The target is a phage-related protein from Methanobrevibacter.

Target sequence: MSNNYLPKKLEIKYSHQIDGTKSIKLLNGTLLVNNPNPELIDINQIDEEKWIEFWDAVEKIGLWDLEEVYESCTLDGGFTWKIEIEYGNREINSYGANMEPKIIMGDKVYSVLEELYKSIEELISLD

Starting antibody Fv, numbered sequentially along each chain: VH: QVQLVQSGAEVKKPGSSVKVSCKASGGSLGNHVVNWVRQAPGQGLEWMGGIVLFFDLINYAQKFQGRVTITADKSTSTAYMELSSLRSEDTAVYYCARRSIIWSPVHPRKEVWGQGTTVTVSS VL: QSVLTQPPSASGTPGQRVTISCSGSSSIMDSSDINWYQQLPGTAPKLLIYDNNKRASGVPDRFSGSKSGTSASLAISGLQSEDEADYYCAATNGTTPKEVFGGGIKLTVL

Computed backbone of the complex, before any changes:
């Protein structure tokens, strides 16, 4: 059985000064999830099909093309985030503070981070 | 850093079809416009159509409607353009181009073009 | 027939500033943003200017764009011999992938 659909590294963290922290981190075959309740998920409990759907979503979001740094010069705290993924021959290391990448086409505006979190929720859903 | 690598040159007979591939290396196709543009010898640039995977949006130039099909394979980060019922006037260099629709106020837009694929239509 | 009109050629000498024009009907120009492309002989086009006046990544600031009324312009200051190329304007909008190219203009550096 091939497991080439599994990442070598997966860490996604979003911290809002008021709304708290959401995170997912792969450590020693276990996903450490905080959203908002802490949870441990054995990586092998997630079906291959769910992993493939997740990677397809990551491709559609354009995650592999993010810039390394997204920062705003602001005195107020707000939010920070980081995305660190190694999957097959793909790698992304991106972080930001009080700024996020957006998907814009005409008057349609989407948050890359929000789309990524939707995909994470689908990935870890045990329906 | 991102490169678009297109399939090699092709020689085709009238009435046949050609399928040109465009692979994104070091990036993805997702939140980008992937356009197909051709250029006949000694002529200008001509838009044929484009695809945006995130929106499931495909648009074709009216001139090519019914003859052109644009698709993409997310797993390989490859876009395809197929042109059918080839004629001698379809002899051209065919380019793919990727324009980002991912935006932030501090990053200028990036656009990358493939190297071009020469398609020659002759008997 | 091209919806966008460009003169067929232009020329300049090294160090000078040249301006390349592109025009269209009010209906296309009012509803579109203008991109500018450079195509060196034997190569793929390269985006220089997007959204009328914004420089693409890696494009030096001696290239600038503007749009006023039914006309758009690409300005090249400090003209260099390697700027000898074909230049295209293109009309685009943000709701579809459509991009409409002008006929192109050959810039010769004398």
């Amino acid at each position: 059985m091939s497991n080439n659909y599994l990442p070598k590294k997966l860490e996604i963290k979003y911290s809002h000064q008021i709304d708290g922290t959401k995170s997912i981190k792969l450590l020693n075959g276990t996903l450490l999830v905080n959203n908002p309740n802490p949870e441990l998920i054995d990586i092998n409990q997630i079906d291959e099909e769910k992993w493939i759907e997740f990677w397809d979503a990551v491709e559609k979001i354009g995650l592999w093309d993010l810039e390394e740094v997204y920062e705003s010069c602001t005195l107020d705290g707000g939010f920070t985030w980081k995305i660190e993924i190694e999957y097959g021959n793909r790698e992304i290391n991106s972080y930001g503070a009080n700024m996020e990448p957006k998907i814009i086409m005409g008057d349609k505006v989407y948050s890359v981070l929000e789309e990524l979190y939707k995909s994470i929720e689908e990935l870890i859903s045990l329906d | 850093q991102v490169q678009l690598v297109q399939s090699g040159a092709e020689v085709k007979k009238p009435g046949s079809s050609v399928k040109v591939s465009c692979k994104a290396s070091g990036g993805s196709l997702g939140n980008h416009v992937v356009n197909w543009v051709r250029q006949a010898p000694g002529q200008g640039l001509e838009w044929m159509g484009g695809i945006v995977l995130f929106f499931d949006l495909i648009n074709y130039a009216q001139k090519f409607q019914g003859r052109v099909t644009i698709t993409a394979d997310k797993s390989t980060s490859t876009a395809y353009m197929e042109l059918s019922s080839l004629r001698s006037e379809d002899t051209a260099v065919y380019y793919c181009a990727r324009r980002s629709i991912i935006w932030s106020p501090v990053h200028p837009r990036k656009e990358v073009w493939g190297q071009g694929t020469t398609v020659t239509v002759s008997s | 027939q091209s919806v966008l009109t460009q003169p067929p050629s232009a020329s300049g000498t090294p160090g000078q500033r040249v301006t390349i024009s592109c025009s269209g009907s009010s209906s296309i120009m009012d509803s579109s943003d203008i991109n500018w492309y450079q195509q060196l002989p034997g190569t793929a086009p390269k985006l220089l200017i997007y959204d009328n006046n914004k420089r693409a990544s890696g494009v030096p600031d001696r290239f600038s764009g503007s749009k006023s009324g039914t006309s758009a312009s690409l300005a090249i200051s400090g003209l260099q011999s390697e700027d000898e190329a074909d230049y295209y304007c293109a009309a685009t909008n943000g709701t579809t992938p459509k991009e409409v190219f002008g006929g192109g203009i050959k810039l010769t550096v004398l």

Every structure and binding outcome described here is computed, not measured.

The first variant is VL p.Thr95Trp in CDR-L3, where the threonine only grazes target Met105 and Gly106. Predicted affinity decreases sharply against the starting design, which remains the baseline. The variant cannot be placed reliably on the target, so its contacts are unknown. Possibly this edge of the interface has no room for a bulky indole.

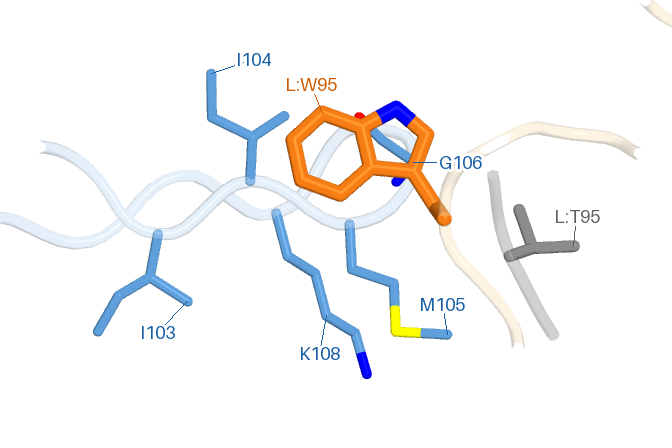
VL p.Thr95Trp is overlaid on the baseline's pose, with the old side chain in gray, the new one in orange, and target Ile103, Ile104, Met105, Gly106 and Lys108 in blue. Here and below, any dashes link polar atoms that lie close in one sampled model; the description keeps to bonds found in a majority of the models.

VH p.Trp103Val changes a CDR-H3 residue that forms a backbone hydrogen bond with target Lys102 and rests against target Ile104. It comes out ahead in the prediction and becomes the baseline. Valine keeps both interactions. Elsewhere, VH Phe54 gains contact with target Lys60, while VH Leu29 loses its hydrogen bond to target Glu59 and VH Lys74 leaves target Asp56. A beta-branched residue favors an extended backbone, which may suit pairing with this target strand.

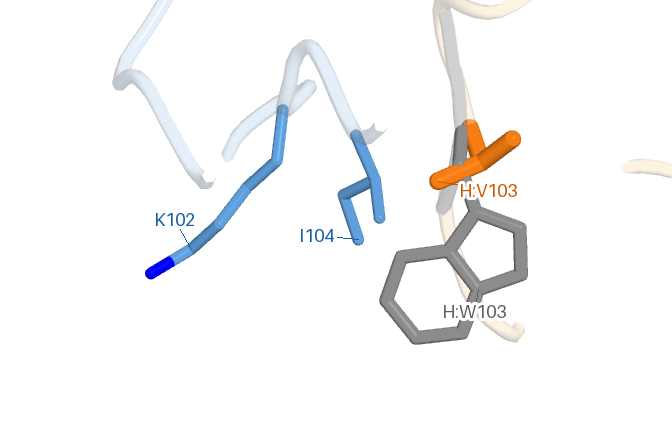
VH p.Trp103Val is shown beside target Lys102 and Ile104.

VH p.Val103Leu replaces that new valine, with its bond to target Lys102 and its packing against target Ile104. Computed binding goes down steeply, and valine stays. No dependable bound structure emerges. Leucine and tryptophan both lack valine's beta branch, so shape near the backbone may matter, although that does not explain why leucine fares so poorly.

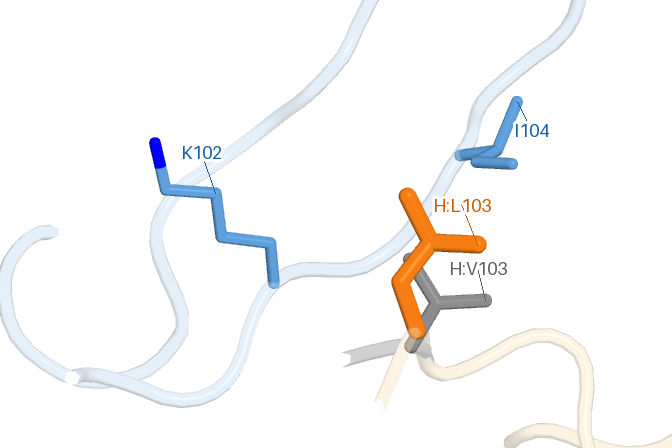
VH p.Val103Leu is shown beside target Lys102 and Ile104.

In CDR-H2, VH p.Phe55Trp enlarges a ring that nestles among target Ile103, Met105, Lys108 and Tyr110. The mutation is expected to reduce affinity greatly and is dropped. The modelled complex is too uncertain to read contacts from, but a site that already surrounds a phenyl ring may be too tight for an indole.

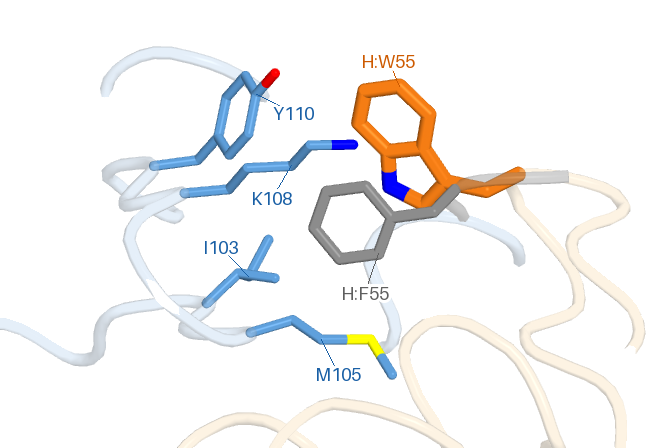
VH p.Phe55Trp is overlaid on the baseline's pose among target Ile103, Met105, Lys108 and Tyr110.

VH p.His107Lys alters a CDR-H3 histidine that lies against target Glu67 and Tyr70 and hydrogen bonds to the backbone of target Val69. Predicted affinity is much lower, so histidine stays. The prediction settles on no trustworthy binding mode. A positive charge looks attractive near a glutamate, but a flexible lysine probably cannot reproduce the ring's flat packing and directed hydrogen bond.

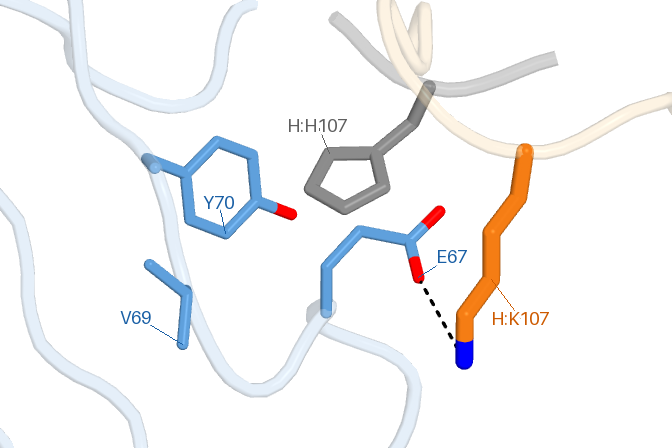
VH p.His107Lys appears with target Glu67, Val69 and Tyr70.

VH p.Gly27Ala adds a methyl group in CDR-H1, where the glycine backbone hydrogen bonds to target Arg90. This variant comes out far behind in the prediction and is set aside. Its placement is unreliable, leaving the cause open. The loop may need backbone angles that only glycine adopts easily, or it may lack space for a side chain.

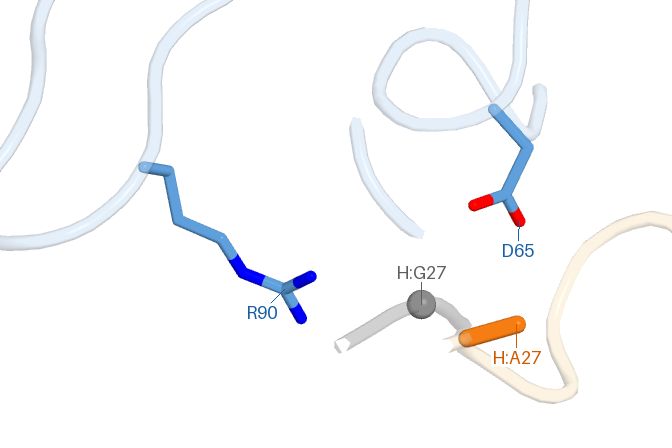
VH p.Gly27Ala appears with target Asp65 and Arg90.

VH p.Ile101Leu moves a branch point in CDR-H3. The isoleucine touches target Ile103 and pairs, backbone to backbone, with target Ile104. Predicted affinity increases, and the mutation joins VH Val103 in the baseline. Leucine preserves the backbone bond but packs against target Met105 instead of Ile103, while the VH Asn31 side chain loses its hydrogen bond to the backbone of target Lys60. The likely benefit is a better hydrophobic fit along the strand.

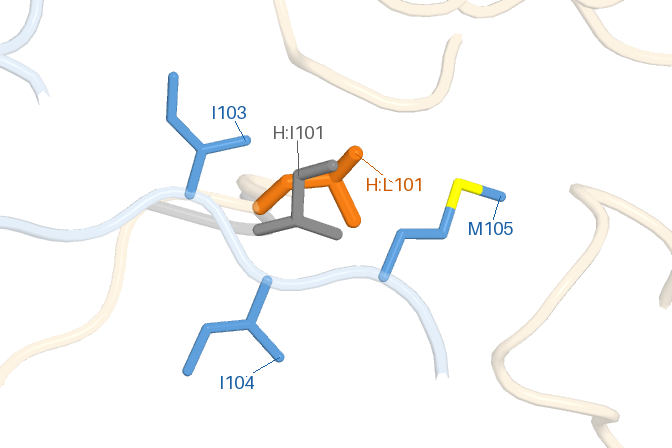
VH p.Ile101Leu is drawn alongside target Ile103, Ile104 and Met105.

VH p.Ser28Ile removes a hydroxyl from CDR-H1. In the baseline, this serine touches target Glu59 and hydrogen bonds to target Asp65 through both backbone and side chain. Computed binding goes down, and serine is retained. Isoleucine leans against target Arg90 and gives up the Asp65 bonds. The bonds from VH Gly27 to target Arg90 and from VH Asn31 to target Lys60 also disappear, and VH Phe54 leaves target Tyr110, though VH Val106 reaches target Tyr70. The small polar residue seems to hold the loop in position.

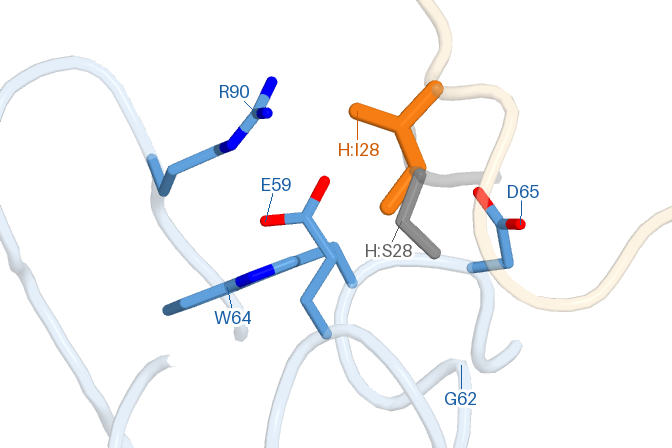
VH p.Ser28Ile is drawn with target Glu59, Gly62, Trp64, Asp65 and Arg90.

VH p.Ser104Met lengthens a CDR-H3 side chain that sits against target Tyr70. Predicted affinity is essentially unchanged, and the baseline stands. Methionine keeps that contact and adds target Met99, while VH Leu101 picks up target Ile103 and VH Ile102 picks up target Pro101. However, VH His32 loses its hydrogen bond to target Asp65, and VH Ser28 and Phe54 part from target Glu59 and Lys60, respectively. The gains and losses plausibly cancel.

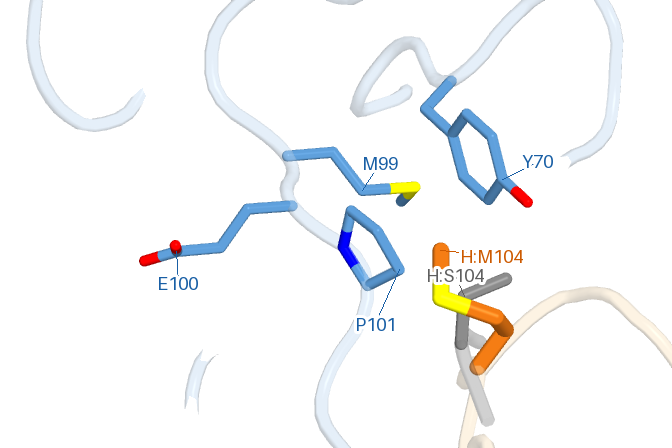
VH p.Ser104Met is shown near target Tyr70, Met99, Glu100 and Pro101.

VH p.His107Tyr puts a different ring where histidine meets target Glu67, Tyr70 and the Val69 backbone. It is expected to reduce affinity and is not carried forward. Tyrosine keeps all these interactions and also packs against target Val69, so the contacts do not explain the result. Taken with the lysine variant, it suggests that a ring helps here and that the compact imidazole fits better.

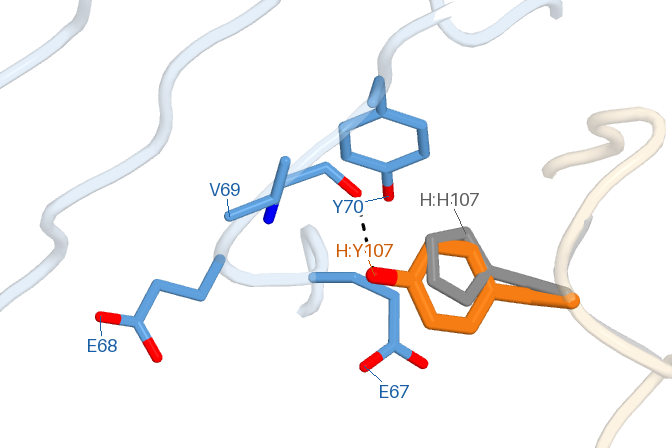
VH p.His107Tyr is shown near target Glu67, Glu68, Val69 and Tyr70.

VH p.Lys110His replaces the CDR-H3 lysine that forms a salt bridge with target Glu67. The variant comes out behind in the prediction, so lysine remains. Histidine still reaches the glutamate, but through a hydrogen bond. Being mostly uncharged at neutral pH, it probably complements this acidic loop less well.

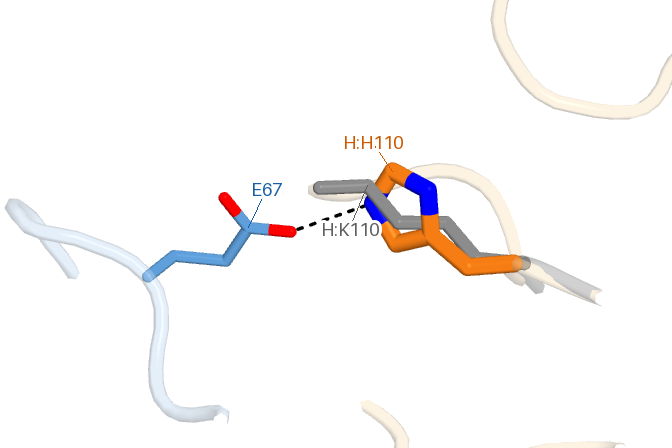
VH p.Lys110His is pictured with target Glu67.

VH p.Phe55Ile puts a smaller aliphatic group in place of the ring that contacts target Ile103, Met105, Lys108 and Tyr110. Predicted affinity decreases markedly, and phenylalanine is kept. Isoleucine reaches only target Met105, and VH Leu57 loses its own contact with that residue. Since tryptophan also does badly, the site appears to select for phenylalanine's size and shape, beyond simple hydrophobicity.

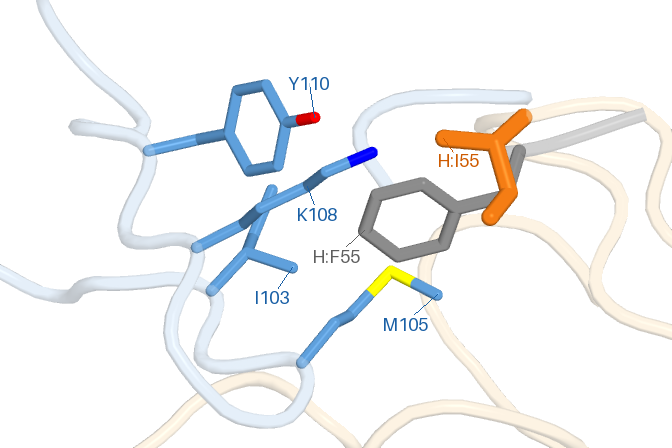
VH p.Phe55Ile is pictured among target Ile103, Met105, Lys108 and Tyr110.

Next door in CDR-H2, VH p.Phe54Ile swaps out a ring that spans target Lys60, Ile103, Tyr110 and Glu115. Computed binding goes down by a wide margin, leaving the baseline as it is. Only the contact with target Lys60 survives. Isoleucine is probably too short to bridge the target's helices and strands as the ring does.

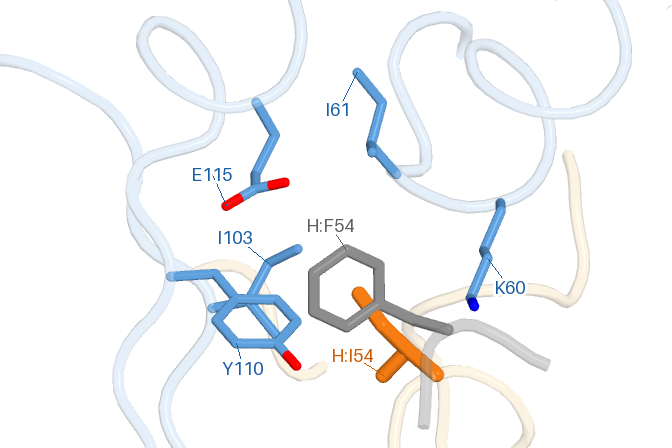
VH p.Phe54Ile appears among target Lys60, Ile61, Ile103, Tyr110 and Glu115.

VH p.Asp56Glu extends the CDR-H2 acid that pairs with target Lys60. The prediction puts it about level with the baseline, which keeps aspartate. Glutamate forms the same salt bridge, presumably because the flexible lysine can accommodate either length.

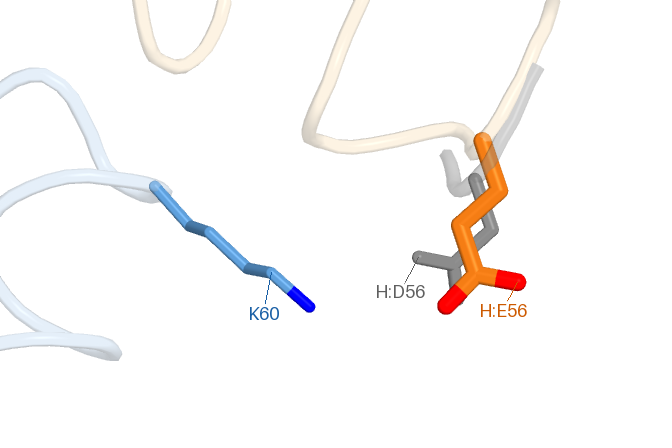
VH p.Asp56Glu is drawn next to target Lys60.

VL p.Thr96Ile makes a CDR-L3 residue more hydrophobic where it just brushes target Met105. Computed binding hardly moves, and threonine stays. Isoleucine makes the same glancing contact, so it likely buries too little surface to matter.

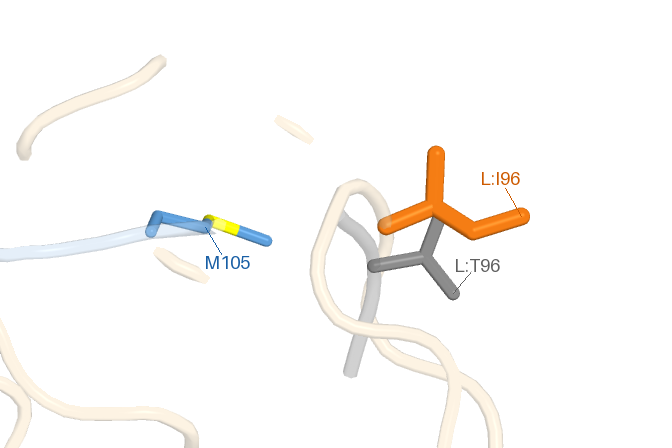
VL p.Thr96Ile is drawn next to target Met105.

VH p.Asn31Ala trims a CDR-H1 residue that packs against target Ile61 and Ile103. Its backbone hydrogen bonds to that of target Lys60, and its side chain to the backbone of target Ile61. Predicted affinity is higher, and alanine enters the baseline. The packing and the Lys60 bond persist, while the side-chain bond goes and VH Ser28 no longer touches target Glu59. A methyl group may suit these isoleucines better than an amide, whose hydrogen bond may not repay the cost of shedding water.

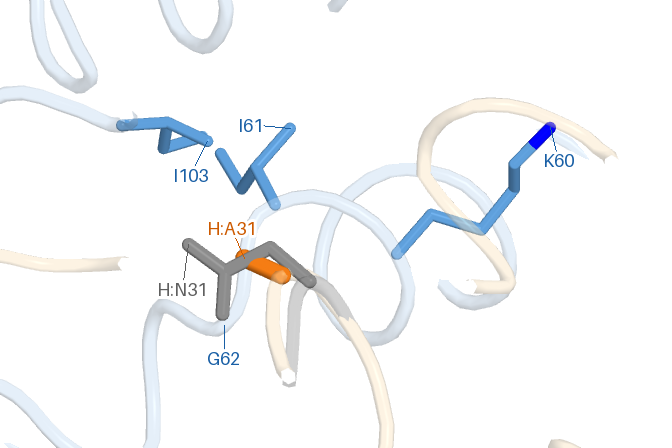
VH p.Asn31Ala is shown with target Lys60, Ile61, Gly62 and Ile103.

The best design of the series is VH p.Asn31Ala + p.Ile101Leu + p.Trp103Val, with VL unchanged. Its predicted affinity is much higher than that of the starting design, and its interface is modelled with confidence.

Final sequence: VH: QVQLVQSGAEVKKPGSSVKVSCKASGGSLGAHVVNWVRQAPGQGLEWMGGIVLFFDLINYAQKFQGRVTITADKSTSTAYMELSSLRSEDTAVYYCARRSLIVSPVHPRKEVWGQGTTVTVSS VL: QSVLTQPPSASGTPGQRVTISCSGSSSIMDSSDINWYQQLPGTAPKLLIYDNNKRASGVPDRFSGSKSGTSASLAISGLQSEDEADYYCAATNGTTPKEVFGGGIKLTVL

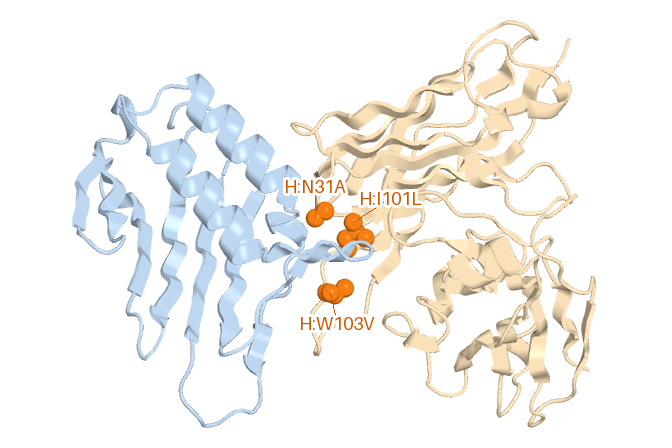
The whole final complex is shown with the target in pale blue, the binder in pale orange, and the side chains that differ from the start as orange spheres.

Against this target, the predictions favor an interface carried almost entirely by VH. CDR-H3 pairs with the target strand at Lys102 and Ile104, preferring leucine at VH 101 and valine at VH 103. CDR-H2 needs phenylalanine at both VH 54 and 55 to cover the patch around target Ile103 and Tyr110, while either acid at VH 56 serves for target Lys60. CDR-H1 does best with small residues: glycine at VH 27, serine at VH 28 to bond with target Asp65, and alanine at VH 31 against target Ile61 and Ile103. Around target Glu67, the preferred partners are the compact ring of VH His107 and the positive charge of VH Lys110.

The predictions argue against resizing the CDR-H2 rings, replacing the polar anchors at VH 28, 107 and 110, or placing tryptophan at VL 95. Extra hydrophobic surface at VH 104 or VL 96 brings no computed benefit. Even similar side chains deserve separate checks, since leucine is favored at VH 101 and strongly disfavored at VH 103.